# Reading a minibinder's interface with an archease

The target was an archease domain-containing protein from Cyclobacteriaceae, and the sequence used may cover just one domain of it. Its binding site ran along a helix bearing both acidic and hydrophobic side chains, and extended onto the neighboring strands and loops.

Target sequence: MTEILLINLIRMKTVEYLPHIADIRMKIQGSTQEELFRAGMEGIGRILKTSVFESVAKADQIQQFSLDSVDITALLVEFLNEVLMYSHTQKAVFLKLEIGYIDEHKLTAKIFGIRVEDFDDDIKAVTYHEADVIINESGIFETIIVLDI

Starting minibinder, 74 residues: MKLSKKEVFEEMLEEFKEDIDEDELKELFKDIEKFLEFAREVLKKLYEEDKEKYKKRNDSLMRLIIKYYIYVNQ

The predicted pose of the binder on its target:
């Protein structure tokens, strides 16, 4: 919490330690690998502009891509970074995912988004920090994803 | 905000100085798809050799790739 001191007439020195919002940790889950990836994309989109998810607007941005990665965790991180990259370049929030093919190494995807004028928050990257896709004791895919803000 | 070509290229050169020489990087800088293919192959090889270095490098590369993509499309 900060307030600016009025020190115009005397010498003054201050130090404030502000909350550092360098990253956001989100935990995502999916009953399948596809649902996990959908959860991750929704998580990104809600940070970028949550109001899009309450909208009934028709998606006007479409991107298609394929990925080939070293394991399921890397594939997810790369997928989310592709979504983020297109979000920035198209100024859009992507909210629908169509998967043509997916396994632990490969993905062919089409993403659908809504153009926005600005974002609520900026995400600089999706990081590998704490990312570790597991299947928990309930048979659910899950991981923590750390976003660089 | 507009990203300068010089700044983005200098970051790419610093990131990849041990993987590729500057003249080859200049050619990759002209073609985003070839650059992305190159970056992914660097990561794949590193994953097989040193998974801890892979994790750290993946994070720095993703930041750089997103910055480069924004630069190309601005």
């Amino acid at each position: 919490m900060t307030e600016i001191l009025l020190i115009n007439l005397i010498r003054m020195k201050t130090v404030e330690y502000l909350p550092h919002i360098a990253d956001i940790r989100m935990k995502i889950q999916g009953s399948t690998q596809e649902e996990l990836f959908r959860a991750g994309m929704e998580g990104i989109g809600r940070i970028l502009k949550t109001s899009v998810f309450e909208s009934v607007a028709k998606a006007d941005q479409i991107q298609q891509f394929s990925l080939d990665s070293v394991d399921i965790t890397a594939l997810l991180v790369e997928f989310l970074n592709e979504v983020l990259m297109y979000s920035h370049t198209q100024k859009a929030v992507f909210l629908k995912l169509e998967i043509g093919y997916i396994d632990e190494h490969k993905l062919t995807a089409k993403i659908f988004g809504i153009r926005v004028e600005d974002f609520d928050d900026d995400i600089k990257a999706v990081t590998y920090h704490e990312a570790d896709v597991i299947i928990n004791e309930s048979g659910i895919f899950e991981t923590i994803i750390v976003l660089d803000i | 905000m507009k990203l300068s070509k010089k700044e983005v290229f200098e970051e790419m050169l610093e990131e990849f100085k041990e993987d590729i020489d500057e003249d080859e990087l200049k050619e990759l800088f002209k073609d985003i798809e070839k650059f992305l293919e190159f970056a992914r192959e660097v990561l794949k090889k590193l994953y097989e050799e040193d998974k801890e270095k892979y994790k750290k490098r993946n994070d720095s590369l993703m930041r750089l790739i997103i910055k480069y993509y924004i630069y190309v499309n601005q």

Every statement about binding here rests on a computed assessment of the interface, and the structures too were predicted rather than measured.

The starting binder met the target with its third and fourth helices. Helix 3 reached the target's acidic Asp68, Asp71 and Glu82, while helix 4 stretched from the loop at target Tyr128 to the helical surface around target Met85 and Thr89. Each round mutated the best design so far, called the parent, and was compared with it. Mutated residues always belong to the binder.

## The target's loops and the length of helix 4

Round 1 changed Asn58 to Leu, Asp59 to Phe and Asn73 to Ser, and was predicted to weaken binding. In the parent, Asp59 on helix 4 lay against target Thr127 and Tyr128 and hydrogen-bonded to the Tyr128 backbone. A phenylalanine side chain cannot make that bond, a plausible cost, but the variant had no reliable pose and its mutations could not be judged separately.

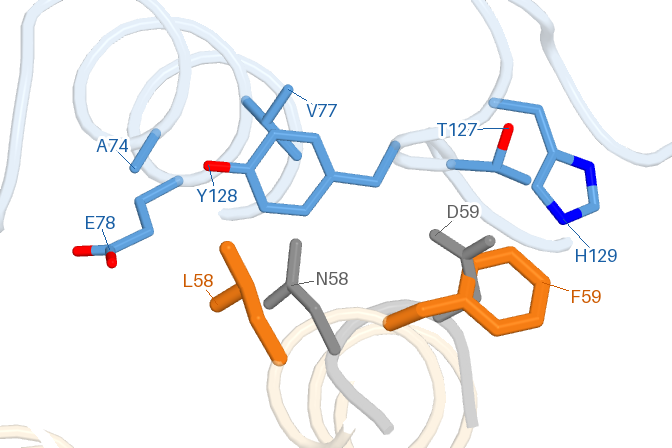
Asp59 to Phe and Asn58 to Leu near target Val77, Thr127 and Tyr128, with old side chains in gray, new ones in orange and target residues in blue. Dashes in these pictures mark polar contacts in a single prediction; a bond that most other predictions lack is treated as absent in the text.

In round 2, Tyr47 to Glu made the modelled interaction weaker. This helix 3 tyrosine had rested on target Val70 and hydrogen-bonded to target Asp71. The variant could not be placed with confidence, but glutamate probably suited the loop poorly, since it gave up the ring and brought negative charge toward an aspartate.

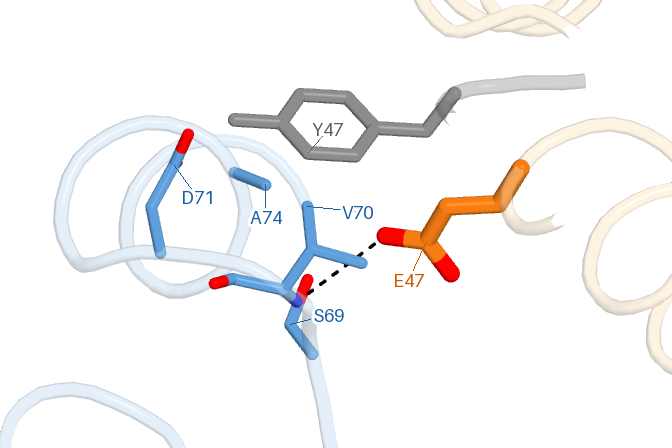
Tyr47 to Glu beside target Val70 and Asp71.

Round 3 combined Tyr47 to His, Arg63 to Val and Ile70 to Ala, and predicted binding fell. Besides shrinking the ring at position 47, it removed the charge that paired with target Asp148 and trimmed the side chain resting on target His88. With the new pose uncertain, any of these could have mattered.

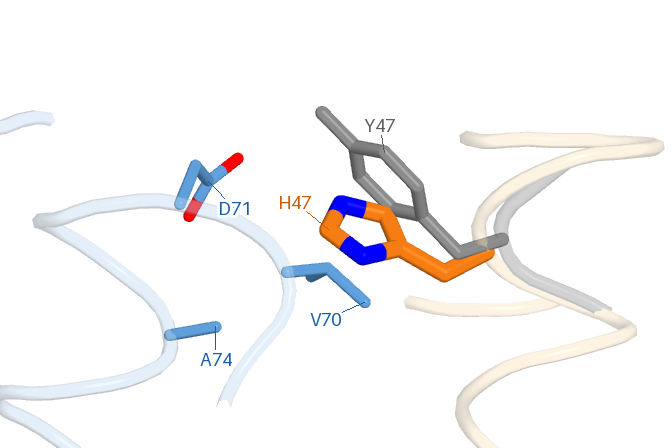
Tyr47 to His near target Val70 and Asp71, with the variant laid onto the parent's pose.

Asp59 to Glu, Arg63 to Phe and Tyr69 to Phe, in round 4, weakened the computed interaction. No dependable pose emerged. Phenylalanine could not replace the binder's salt bridge to target Asp148, and glutamate, though still acidic, may have been too long for the hydrogen bond to the backbone of target Tyr128.

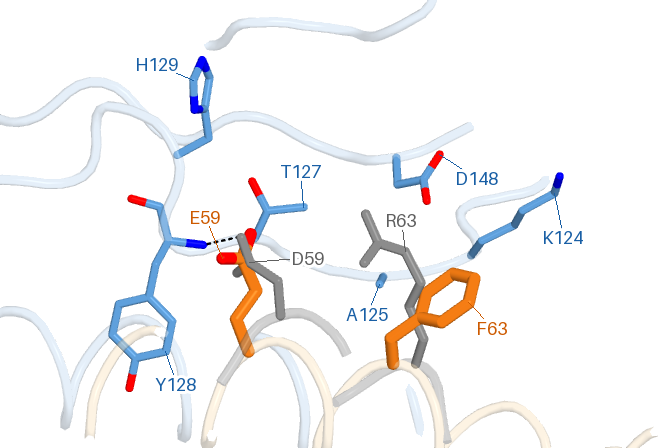
Asp59 to Glu and Arg63 to Phe near target Thr127, Tyr128 and Asp148.

Round 5 brought Lys6 to Glu, Asn58 to Pro and Val72 to Ala, which together were predicted to weaken binding. Binder Lys6 and Val72 had made no lasting target contact, and Asn58 only grazed target Val77 and Tyr128. Proline lacks a backbone amide hydrogen and may have disturbed helix 4, though the pose was too uncertain to tell.

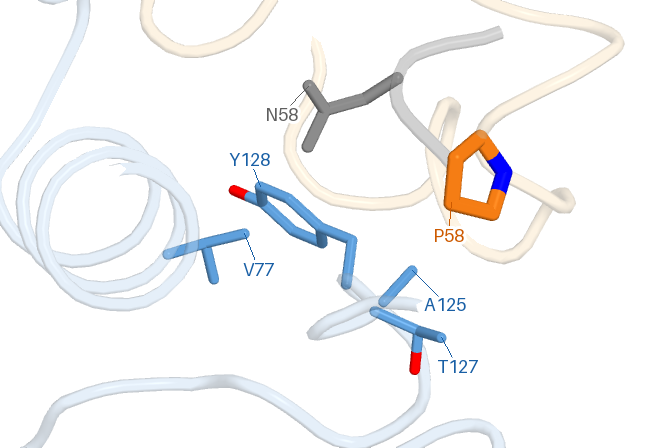
Asn58 to Pro near target Val77 and Tyr128, with the variant superimposed on the parent's pose.

With Tyr47 to Phe and Tyr54 to Gln in round 6, the modelled interaction got weaker. The first mutation removed the hydroxyl suited to bonding with target Asp71, and the second removed a helix 4 ring that had leaned on target Tyr128. Either loss might explain the result, as the new contacts were unresolved.

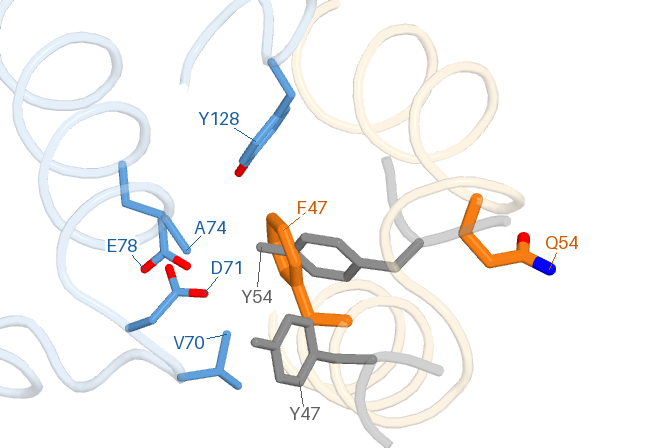
Tyr47 to Phe and Tyr54 to Gln with target Val70, Asp71 and Tyr128.

Round 7 changed Ile66 to Gln, Tyr69 to Leu and Asn73 to Ser, lowering predicted affinity. This end of helix 4 had covered target Leu84, Met85, Thr89 and Ala125. Polar glutamine seemed a poor substitute for isoleucine on that largely hydrophobic surface, but it was not tested alone and the variant lacked a trustworthy pose.

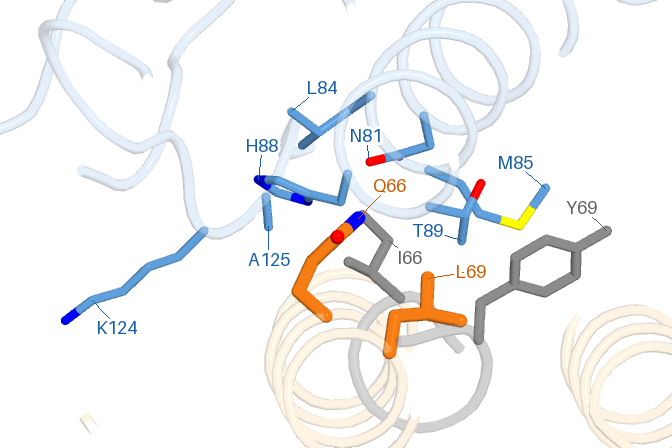
Ile66 to Gln and Tyr69 to Leu near target Leu84, Met85 and Thr89.

Round 8 paired Tyr47 to Asn with Asp59 to Phe, and binding was predicted to weaken. Both original residues had hydrogen-bonded to target loops, at Asp71 and Tyr128 respectively, so the pair may have loosened both attachments. This variant could not be placed reliably either, and the starting design remained the parent.

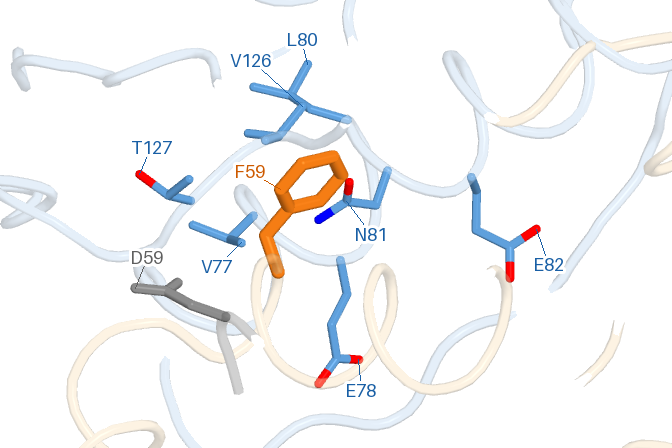
Asp59 to Phe, with the variant laid onto the parent's pose, near target Val77, Asn81 and Thr127.

## Between the target's helix and Tyr128

Round 9 changed Asn58 to Met and was predicted to strengthen binding greatly. Where asparagine had only brushed the surface, methionine packed against target Glu78 and Tyr128. Its long, flexible, nonpolar side chain probably filled the space between the target's helix and loop.

Other contacts shifted too. Binder Tyr54, Met62 and Arg63 gained packing on target Val70, Glu78 and Ala125, respectively. Binder Arg40 lost its salt bridge to target Glu82, while binder Ile66 and Tyr69 lost touch with target Ala125 and Thr89. Met58 was carried forward in the new parent.

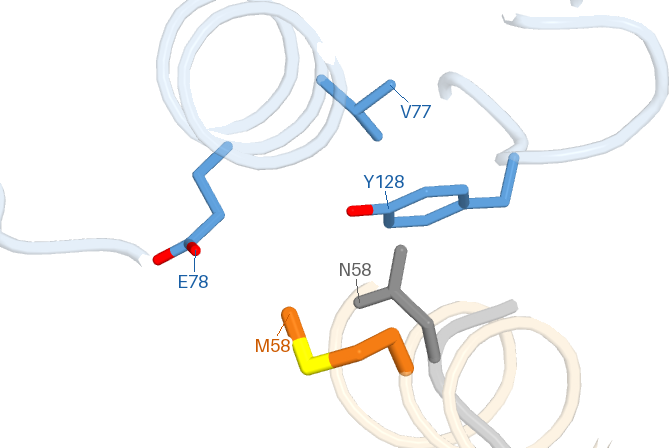
Asn58 to Met with target Val77, Glu78 and Tyr128.

## The charged flanks and the end of helix 4

In round 10, Tyr47 to Leu and Arg63 to Leu made the modelled interaction much weaker. Leucine could supply neither the hydrogen bond to target Asp71 nor the salt bridge to target Asp148. No convincing pose remained, suggesting that Met58 could not make up for the combined loss.

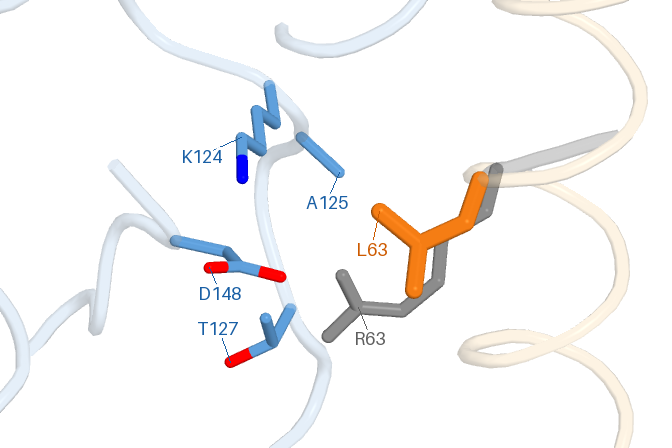
Arg63 to Leu near target Ala125 and Asp148.

Leu36 to Lys, in round 11, reduced predicted binding. The helix 3 leucine had no steady partner, whereas lysine formed a salt bridge with target Glu82. Elsewhere, binder Met58 and Ile66 gained packing while Met62 and Arg63 lost some. These contacts did not clearly explain the decline, and a new salt bridge was evidently no guarantee of improvement.

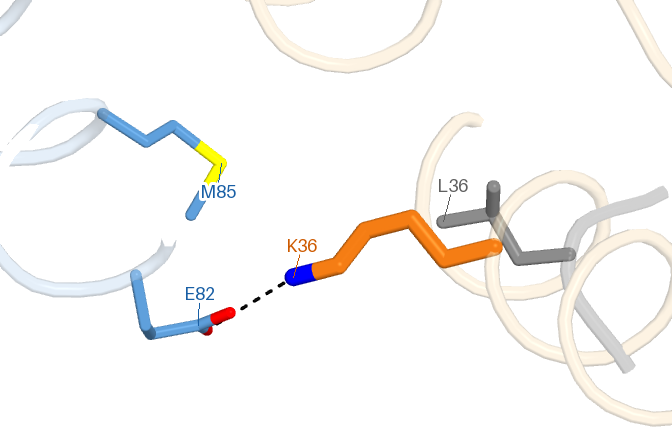
Leu36 to Lys beside target Glu82 and Met85.

Round 12 combined Arg40 to Ser with Asn73 to Thr, and computed binding weakened sharply. Arg40 on helix 3 had formed a salt bridge with target Glu78, but serine made no lasting contact. Thr73 still touched target Thr89, while binder Lys44, Met62 and Arg63 each lost some packing. The contacts pointed toward position 40, although neither mutation was isolated.

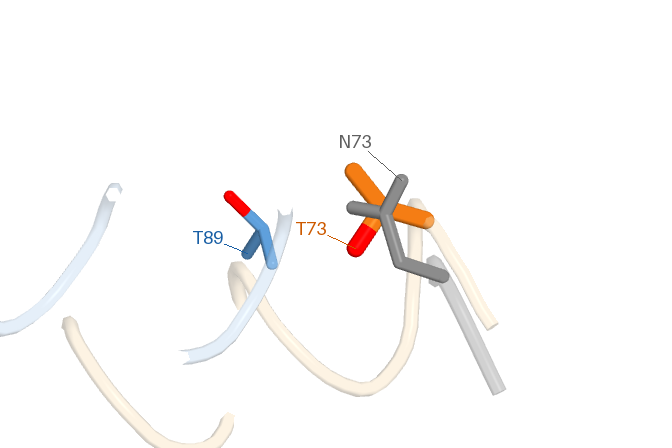
Asn73 to Thr beside target Thr89.

Round 13, Arg63 to Asn, was predicted to weaken binding. Arginine had lain against target Ala125 and formed a salt bridge with target Asp148, whereas asparagine only skimmed target Lys124 and Ala125. As a lone mutation, it suggested that reaching these strands called for length, positive charge or both.

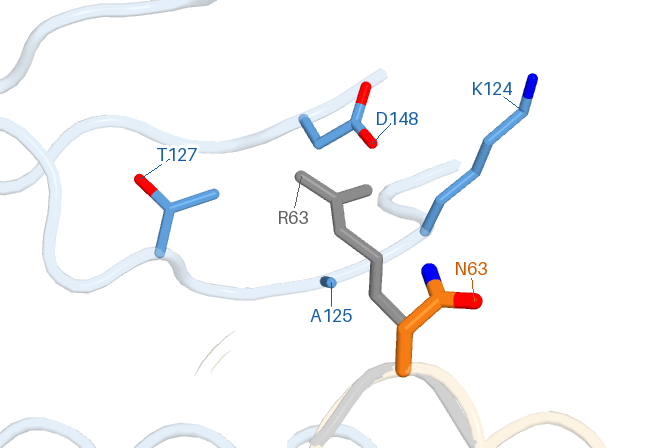
Arg63 to Asn with target Lys124, Ala125 and Asp148.

Tyr69 to Phe left the modelled interaction essentially unchanged in round 14. Both rings rested on target Met85, so the hydroxyl appeared dispensable. The parent kept its tyrosine.

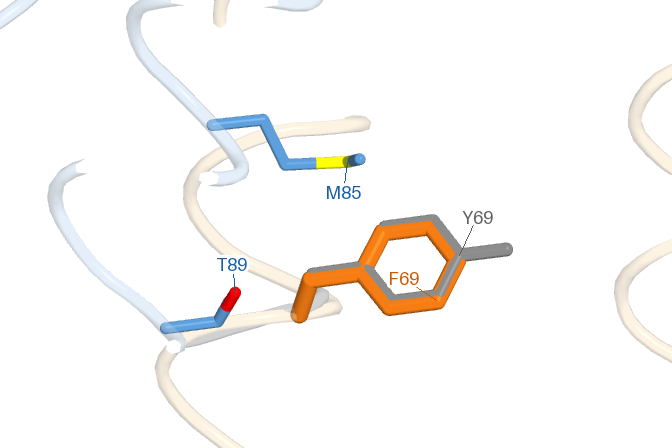
Tyr69 to Phe near target Met85 and Thr89.

In round 15, Arg40 to His made little difference to predicted binding. The salt bridge to target Glu78 gave way to a glancing contact, which suggested that losing this bridge was not enough to explain round 12. The mutation was not kept.

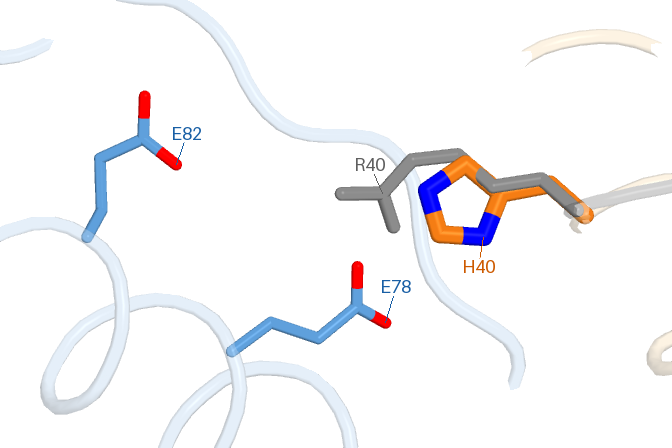
Arg40 to His near target Glu78 and Glu82.

Round 16 changed Asn73 to Ser, and predicted affinity stayed about level. Serine touched target Thr89 as asparagine had, so either small polar residue seemed adequate at the tip of helix 4. The parent still differed from the start only by Met58.

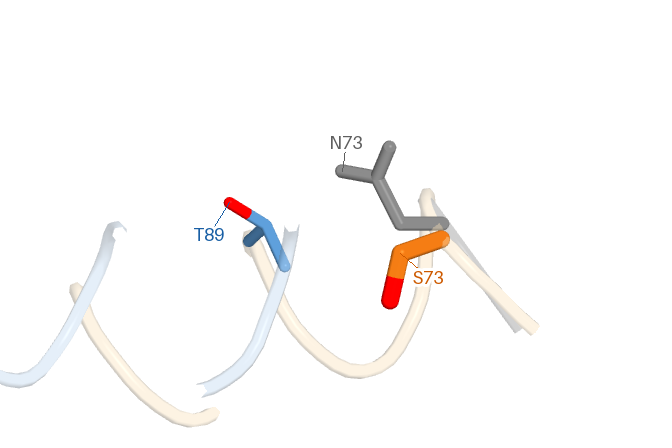
Asn73 to Ser beside target Thr89.

## Around the target's Glu78 and Glu82

Round 17 joined Ile32 to Pro, Leu36 to Lys and Tyr69 to Phe, and the modelled interaction got stronger. Lys36 paired with target Glu82, Phe69 stayed on target Met85, and position 32 on helix 3 had no steady target contact before or after. Binder Arg40 added a salt bridge to target Glu82, and Met58 spread onto target Ala74 and Val77, although binder Lys44, Tyr47 and Met62 lost some packing.

On their own, Lys36 had been unfavorable and Phe69 neutral. Proline may have adjusted how helix 3 presented its charges, but the evidence supported only the combination. All three mutations entered the parent.

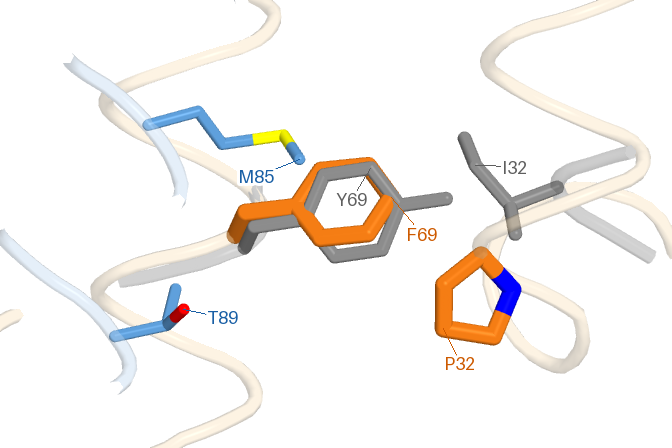
Tyr69 to Phe and Ile32 to Pro, with target Met85 and Thr89.

Arg40 to His and Leu61 to Ile, in round 18, were predicted to strengthen binding. Histidine packed against target Glu78 in place of arginine's salt bridges to Glu78 and Glu82. Position 61 on helix 4 made no steady target contact with either side chain. The contacts offered no clear reason for the gain. Since His40 had been neutral in the earlier parent, Ile61 or the changed surroundings may have contributed. Both mutations were carried forward.

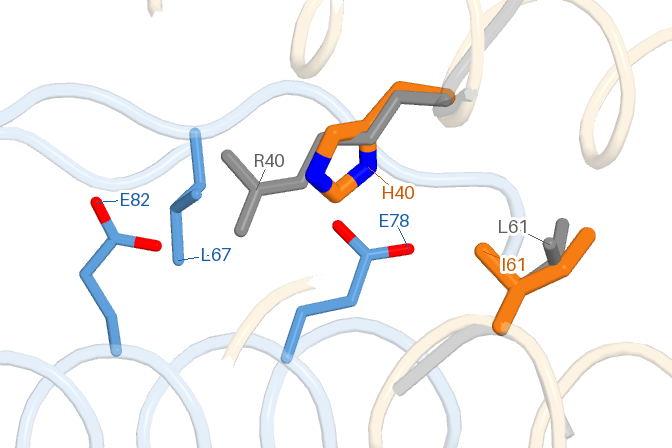
Arg40 to His and Leu61 to Ile, with target Leu67, Glu78 and Glu82.

Round 19 changed Lys36 to Leu, His40 to Arg and Met58 to Arg, and predicted binding dropped steeply. Leu36 touched target Met85, and Arg40 took over the salt bridge to target Glu82. Arg58 still met target Tyr128 but gave up methionine's contacts with Ala74, Val77 and Glu78.

Binder Asp59 and Met62 gained some packing, but Tyr54 and Lys55 came away from target Tyr128, and binder Tyr47 lost its hydrogen bond to target Asp71. A charged group probably fitted poorly where methionine had sat, though the other mutations could have shared the blame. The parent was retained.

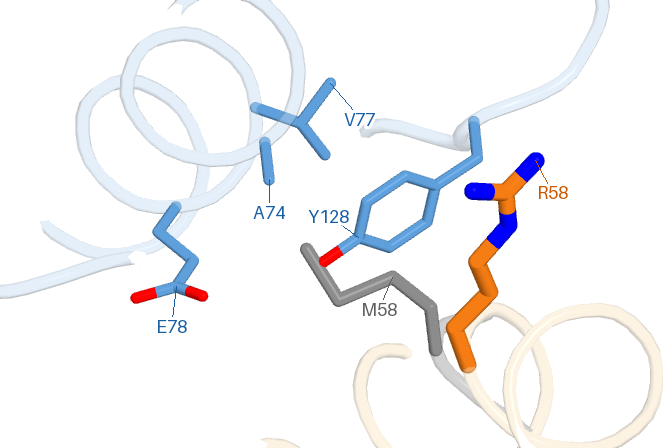
Met58 to Arg among target Ala74, Val77, Glu78 and Tyr128.

## The whole interface

The best design of the series came from round 18. It carried Pro32, Lys36, His40, Met58, Ile61 and Phe69, and was predicted to bind far more strongly than the start, with a confidently modelled interface.

Final sequence: MKLSKKEVFEEMLEEFKEDIDEDELKELFKDPEKFKEFAHEVLKKLYEEDKEKYKKRMDSIMRLIIKYFIYVNQ

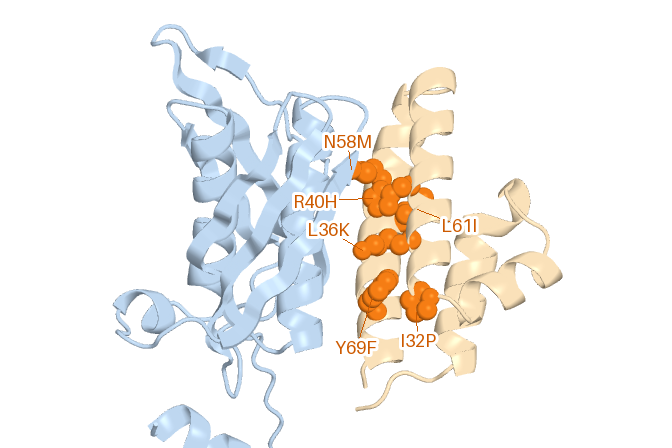
The final complex, with the target in pale blue, the binder in pale orange and side chains that differ from the start as orange spheres.

The predictions most clearly favored methionine at binder position 58, a long nonpolar side chain lying between the target's helix and Tyr128. They also favored keeping binder Tyr47, with its ring and hydroxyl, at the loop holding target Val70 and Asp71, and the long, positive Arg63 opposite target Asp148. Support for binder Tyr54 and Asp59 at target Tyr128, and for hydrophobic Ile66 and Ile70 along the target's helix, was less direct, since these were changed only alongside other residues.

The binder's edges allowed more choice: tyrosine or phenylalanine at 69, asparagine or serine at 73, and arginine or histidine at 40. Lys36 was favored only together with Pro32 and Phe69, and His40 came out ahead only when paired with Ile61 in that background. The predictions argued against an acid at 47 or a short neutral residue at 63. With less certainty, they also disfavored proline or arginine at 58, phenylalanine at 59, glutamine at 66, and serine at 40 combined with threonine at 73.